Researcher: The target is the mitochondrial protein FMP52 from Lachancea: MSSRALIIGATGLCGSAFVKYVAKDPSFTEIATISRKALNGNYDGKVRSLILEDSSNWSAAVPENYDILFSGLATTRGEAGKENFYKVDHDMNLQLARSAKEKGYSTYVVVSSTGADENSMFYYMKTKGELERDILALGFERTIILRPGPLLGERTKSKGLLNGLSSKIGSIVYRTKLQSVFGCPVYGDEVAKVGVKLALDTSDTAKIKIVESAEILRLAGV

The starting minibinder is: GDDDDDDDDDELIKELSEFLKELFPEMDQFILFLKRLKKFIDDNVDSPDDKEYLKNFIRRLVKNMKDFYPEDDREILKKEFEKILN

Modelled complex:
């Protein structure tokens, strides 16, 4: 069985991990990305990287004759502000998913968050819940919603935590008795590994699959 | 003495706050953590004196972290935190 995958948010924590795991898997015969900037890795020409600085052009650039859309497209309220956060995390994700659905993609894998709830009083969780609601309404043959807890990774290391204590504490809570108190932290690689595994699972006929962080850890580590 | 003990707690609060800011960049995530932490304390700490010490430690932690989150979130954090402790 061969698949053709488009990856968006490909320079972010989860998105770059999706590119890595998709590129490694021989099931993927065509791999494309759309991003504002060049990818962070070398993929030996396996990945057709489309760099479009103007994101208004992305919807038209969604390739035809592909099967699976992987989205790690996200920002934070601190970096983007409230309005730009909604535009990226909800509006752009939905617009690109709609374009993919119209172009015949069968499967959509999207990174949401623990606590996503369209009825939440909290803006972040409400935004993620509204995304999930609106994505499900598009009616892909398969929709896989990944709800990771706190994300561990190179971003955490690069934000100036040079003394090592914060990294050490993170390692102590990862996959320990305390993990549930901290929301079951996961690495972006684990999110991507599970997302790719589930997207390729031909034995699962479920149209909708919502995966919480503890299950992401279980599926990644077993 | 007492000042040395307070200085040790202040340094721990600072270090833990930096870790938690990296782990919970969104206020909503931090509120969920506080709820889980409160439940953990209730389930595992028997001494009323130890519980009160931990509640005060958490109050200082939240005070240290609140300016990290956007200004329009801070009143919500304050209200939700009081619910968690009460």
């Amino acid at each position: 069985m061969s698949s053709r995958a488009l990856i968006i948010g490909a320079t972010g924590l989860c998105g770059s991990a999706f590119v890595k795991y998709v590129a490694k898997d021989p099931s993927f015969t065509e791999i494309a990305t759309i991003s504002r900037k060049a990818l962070n890795g070398n993929y030996d020409g396996k990945v057709r990287s489309l760099i479009l600085e103007d994101s208004s052009n992305w919807s038209a650039a969604v390739p035809e004759n592909y099967d699976i859309l992987f989205s790690g497209l996200a920002t934070t309220r601190g970096e983007a502000g409230k309005e730009n956060f909604y535009k990226v995390d909800h509006d752009m994700n939905l617009q690109l998913a709609r374009s993919a659905k119209e172009k015949g993609y069968s499967t959509y894998v999207v990174v949401s968050s623990t606590g996503a709830d369209e009825n939440s009083m909290f803006y972040y969780m409400k935004t993620k819940g509204e995304l999930e609601r609106d994505i499900l309404a598009l009616g892909f043959e398969r929709t896989i919603i990944l709800r990771p807890g706190p994300l561990l990774g190179e971003r955490t290391k690069s934000k100036g935590l040079l003394n090592g204590l914060s990294s050490k504490i993170g390692s102590i809570v990862y996959r320990t008795k305390l993990q549930s108190v901290f929301g079951c932290p996961v690495y972006g690689d684990e999110v991507a590994k599970v997302g790719v595994k589930l997207a390729l699972d031909t034995s699962d006929t479920a149209k909708i699959k919502i995966v919480e962080s503890a299950e992401i850890l279980r599926l990644a580590g077993v | 003495g007492d000042d040395d003990d307070d200085d040790d707690d202040d340094e721990l609060i600072k270090e833990l706050s930096e870790f938690l800011k990296e782990l919970f960049p969104e206020m909503d995530q931090f509120i969920l953590f506080l709820k889980r932490l409160k439940k953990f304390i209730d389930d595992n700490v028997d001494s009323p004196d130890d519980k009160e010490y931990l509640k005060n430690f958490i109050r200082r932690l939240v005070k240290n972290m609140k300016d990290f989150y956007p200004e329009d979130d801070r009143e919500i954090l304050k209200k939700e935190f009081e619910k968690i402790l009460n």

Where do they meet?

Modeller: Binder helices 1 and 2 cover a greasy target surface including P150, I169, V181 and F182. Helices 2 and 4 reach target F122, and acidic binder residues approach target R77. All structures and binding outcomes here are computational estimates, with nothing measured.

Researcher: Take E26Q, R36Y and F40L. Binder loop residue E26 hydrogen-bonds to target R77's backbone, while R36 and F40 lean on target V181.

Modeller: Computed binding goes down sharply. No reliable pose emerges, so blame can't be assigned.

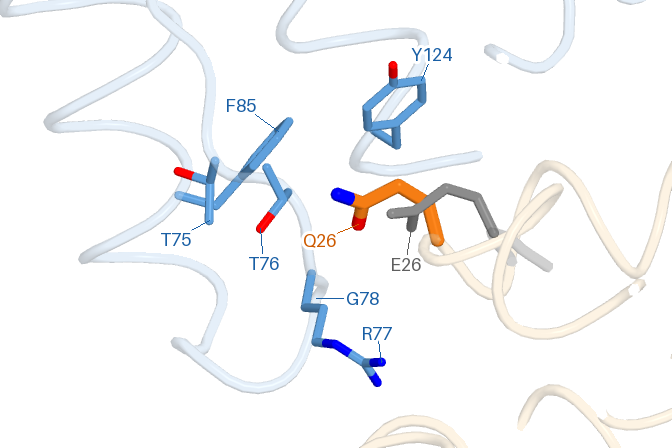
E26Q near target R77 and Y124, with the old side chain gray, the new orange and target residues blue. Throughout, dashed lines are the polar contacts of just the one model drawn; the text goes by what most predictions agree on, which may be fewer bonds.

Researcher: What about L23K and F24V? Both original residues rest against target P150 and F182.

Modeller: A large predicted loss, with the pose uncertain. Adding charge and removing a ring probably suit this nonpolar patch poorly.

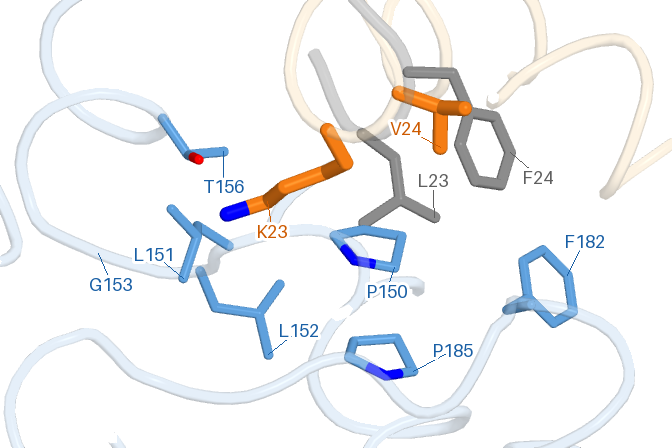
L23K and F24V beside target P150 and F182.

Researcher: And F19Y with F40L? F19 touches target I169 and F182; F40 touches target L178 and V181.

Modeller: Predicted affinity decreases. Y19 shifts toward target T156 and L161, and L40 trades target L178 for V173 and K177. Either mutation could cause the rearrangement.

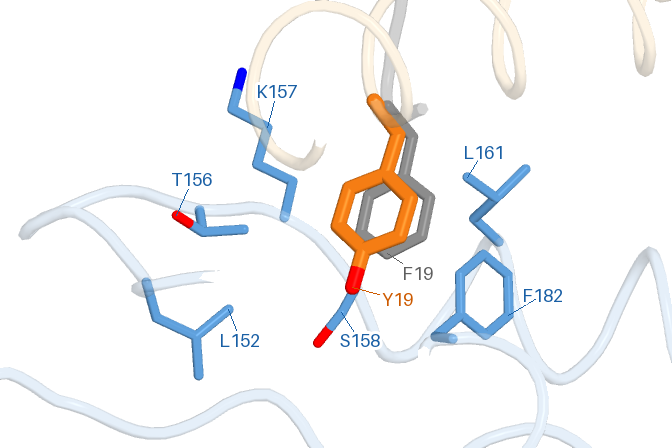
F19Y near target T156, L161 and F182.

Researcher: Try F19L, L23A and Q29M. F19 and L23 share target F182, while Q29 only grazes target Y124 and its surroundings.

Modeller: That is computed to be unfavorable, and the placement is doubtful. Shrinking two hydrophobic side chains may leave gaps.

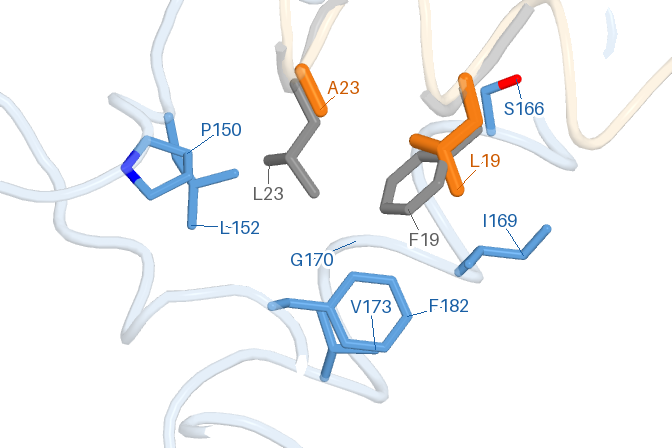
F19L and L23A near target P150, I169 and F182.

Researcher: How about F40Y and D72E? F40 lies against target L178 and V181; D72, in helix 4, salt-bridges target R77.

Modeller: Predicted affinity increases, making this the baseline. Both keep their partners. An added hydroxyl or a longer acid might fit better, but the contacts don't settle it.

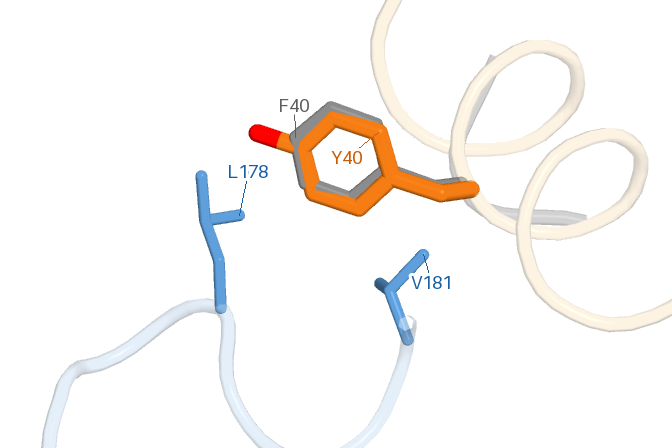
F40Y beside target L178 and V181.

Researcher: Now L16F and E72K. L16 just brushes target I169, and E72 pairs with target R77.

Modeller: Computed binding goes down. F16 reaches target I169 and F182, but both binder positions 72 and 73 lose their bridges to R77. Lysine plausibly repels the arginine.

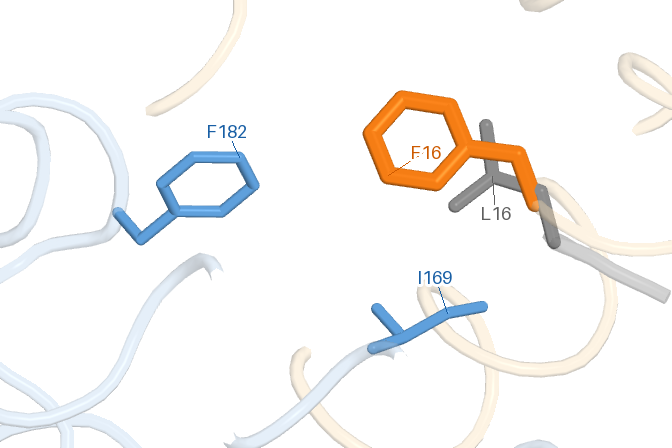
L16F beside target I169 and F182.

Researcher: What of F33M and R36L? In helix 2, both original residues contact target V181, and F33 also meets target F182.

Modeller: They are predicted to be very damaging, leaving no trustworthy pose. Losing the ring is one possible cause.

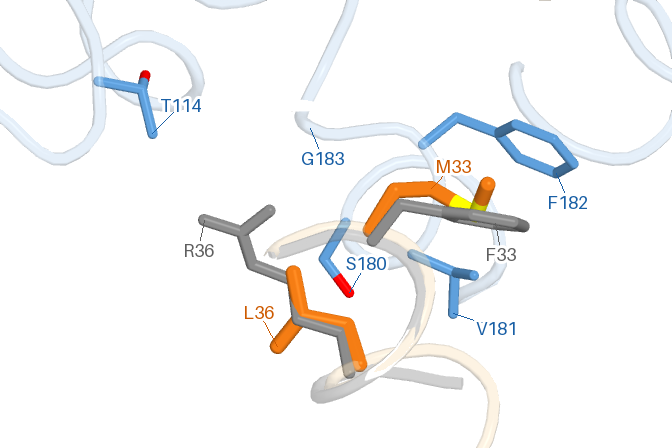
F33M and R36L near target V181 and F182.

Researcher: And E22Q with F33S? E22 salt-bridges target K159 and hydrogen-bonds to target T156's backbone; F33 covers target V181 and F182.

Modeller: Predicted affinity decreases steeply. Q22 only skims T156, and S33 hydrogen-bonds to V181's backbone. That bond seems a poor substitute for aromatic packing and a charge pair.

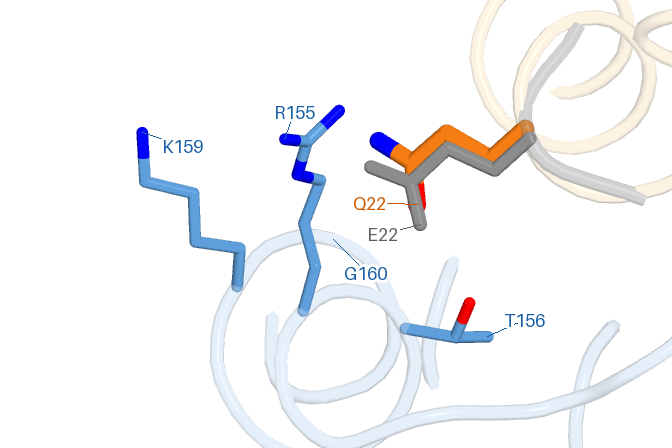
E22Q near target T156 and K159.

Researcher: Consider D28Q and L37F. D28 hydrogen-bonds to the backbone of target Y124 and M125, and L37 touches target V181.

Modeller: A large predicted loss, without a dependable pose. A short carboxylate suits backbone amides, so glutamine may fit badly, though F37 could also crowd the interface.

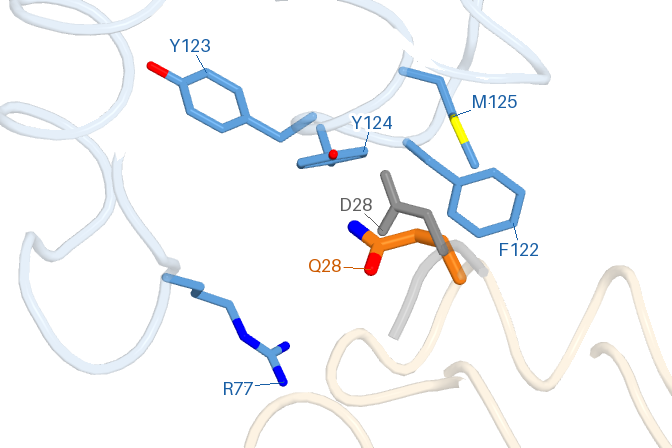
D28Q near target Y124 and M125.

Researcher: What about D9G and Y53K, in helices 1 and 3? Neither position has a lasting target contact.

Modeller: A predicted gain, so both join the baseline. They remain off the interface, while binder F19 picks up target G170. Any effect is presumably indirect.

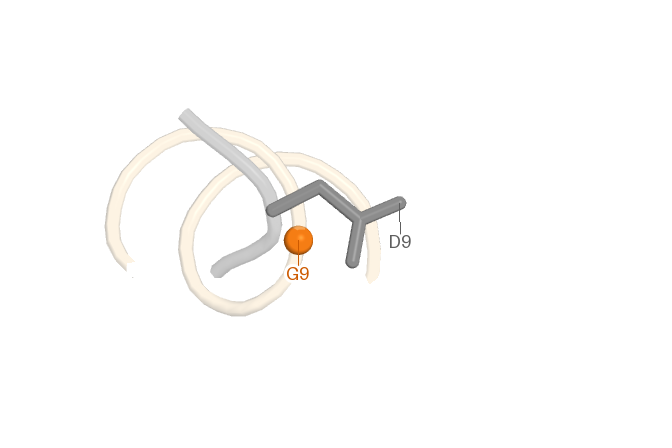
D9G, with no target residue close enough to draw.

Researcher: And E15Q with R60K? E15 rests on target L165; R60 is away from the interface.

Modeller: Computed binding holds level, and the baseline stays. Q15 still meets L165, suggesting that contact needs no charge.

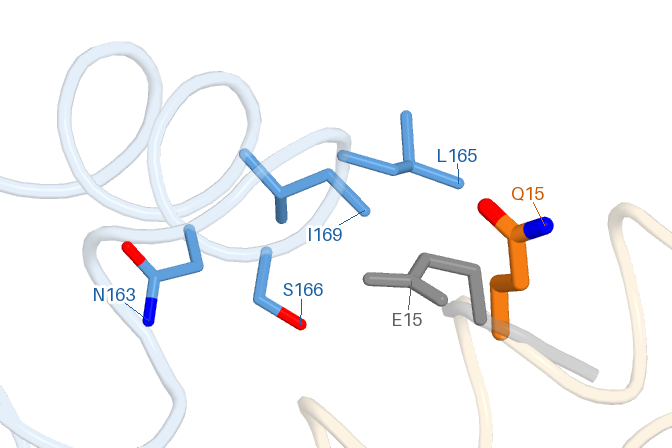
E15Q beside target L165.

Researcher: Take F33P and I76M. F33 sits against target V181 and F182, and I76 against target F122.

Modeller: Computed binding goes down a long way, and the pose is unresolved. Proline removes the ring and may distort helix 2.

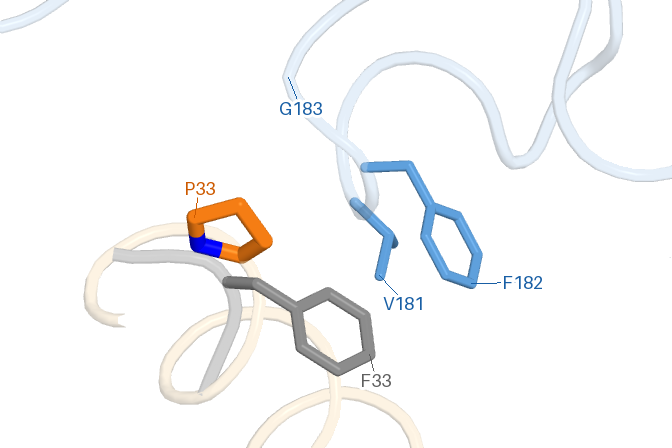
F33P near target V181 and F182.

Researcher: How do E15W, Y40M and E80I fare? The originals touch, respectively, target L165, the L178 and V181 pair, and F122.

Modeller: The set is computed to be unfavorable. W15 keeps L165 and I80 adds target M121, but M40 lets go of L178, and binder F19 of target G170. Position 40 may need a ring's breadth.

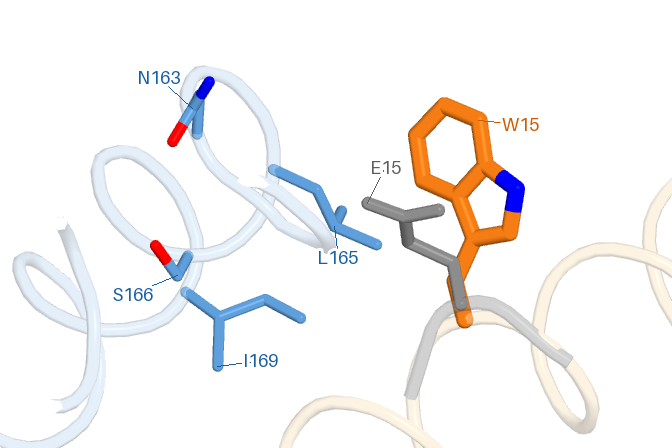
E15W beside target L165.

Researcher: Now F24Y, K35M and D43K. Loop residue F24 contacts target P150 and F182; the others make no persistent contact.

Modeller: This is predicted to be advantageous and becomes the baseline. Y24 keeps P150 and hydrogen-bonds to F182's backbone, while binder R36 gains bonds to the backbone of target S180 and V181. These bonds may explain it, though no mutation is isolated.

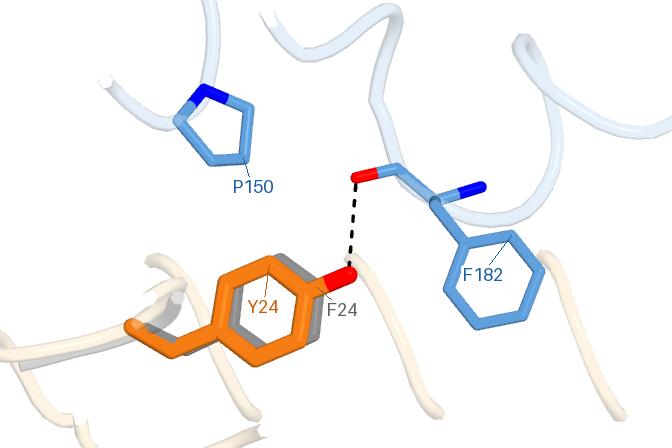
F24Y beside target P150 and F182.

Researcher: What about I13A and R60I, both clear of the target?

Modeller: They are predicted to be tolerated, without displacing the baseline. Neither gains a contact, and binder E80 slips off target M121 at little apparent cost.

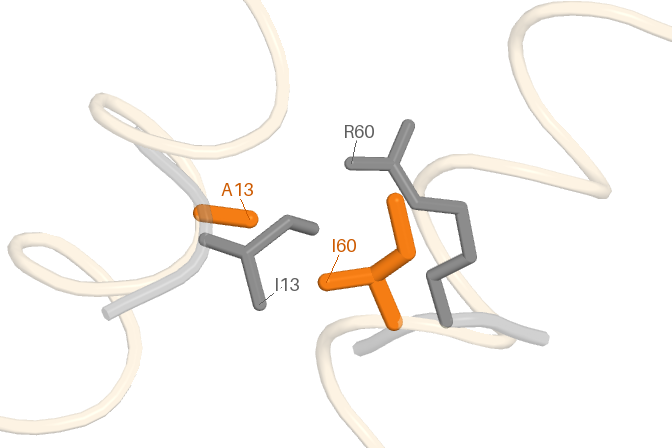
I13A and R60I, with no target residue close enough to draw.

Researcher: And E15K with D28K? E15 touches target L165, and D28 bonds to the backbone of target Y124 and M125.

Modeller: Predicted affinity decreases greatly. K15 retains L165, but K28 loses the backbone bonds, and binder E26, E72 and D73 lose their bonds to target R77. Lysine cannot accept those hydrogen bonds, making D28K the likelier cause.

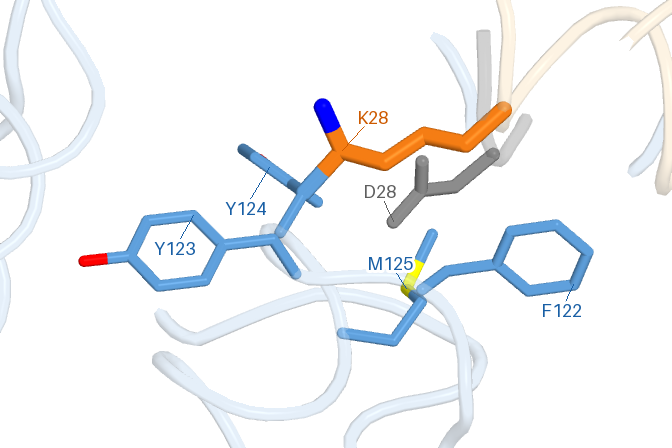
D28K near target Y124 and M125.

Researcher: Try F19Y with E72D. F19 now lies on target I169 and V173, and E72 bridges to target R77.

Modeller: Computed binding is about unchanged, so the baseline stands. Y19 adds target G170, while D72 loses its bridge. That bridge may be dispensable, or the effects may cancel. Tyrosine looks acceptable here, so the earlier loss may reflect F40L or the different background.

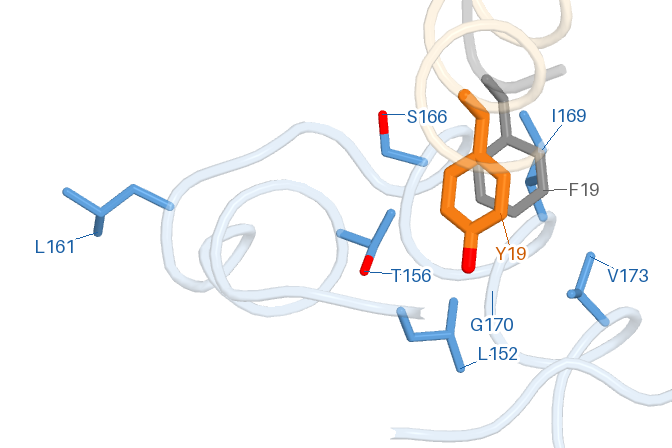
F19Y near target I169, G170 and V173.

Researcher: How about D49E and R60K? Neither helix 3 residue engages the target.

Modeller: Predicted affinity scarcely moves, and neither is kept. Both are conservative and stay off the interface, although binder E22 loses touch with target T156.

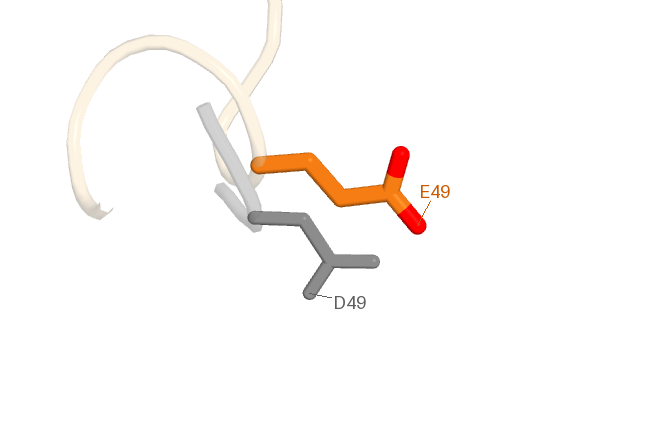
D49E, with no target residue close enough to draw.

Researcher: Which design is best overall?

Modeller: The one carrying D9G, F24Y, K35M, F40Y, D43K, Y53K and D72E. It has a confidently modelled interface and a large predicted gain over the start: GDDDDDDDGDELIKELSEFLKELYPEMDQFILFLMRLKKYIDKNVDSPDDKEKLKNFIRRLVKNMKDFYPEEDREILKKEFEKILN

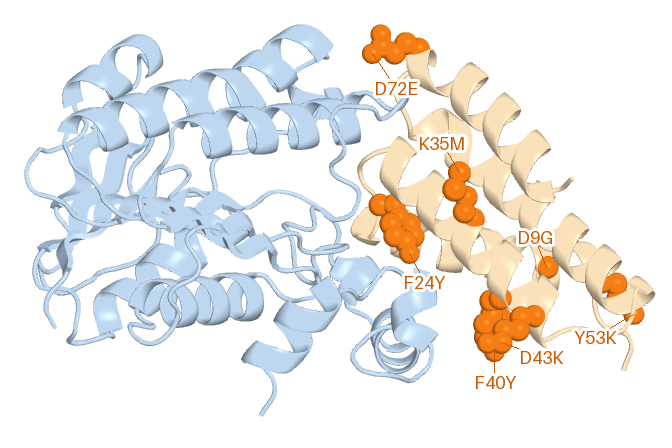
The final complex, target pale blue and binder pale orange, with side chains that differ from the start as orange spheres.

Researcher: So what does this target want from a binder?

Modeller: The predictions favor hydrophobic coverage alongside backbone hydrogen bonds. On the binder, that means aromatics at 19, 33 and 40, against target I169, F182 and L178 respectively, with leucines at 23 and 37. Y24 and R36 bond to the target backbone from S180 to F182. D28 suits the backbone of target Y124 and M125, and acids at 26, 72 and 73 suit target R77.

They disfavor positive charge at binder 23, 28 or 72, replacing F33, and losing the ring at 24 or 40. Position 60 and glutamine at 15 look forgiving. Since every round combines mutations, each single-position preference remains an inference.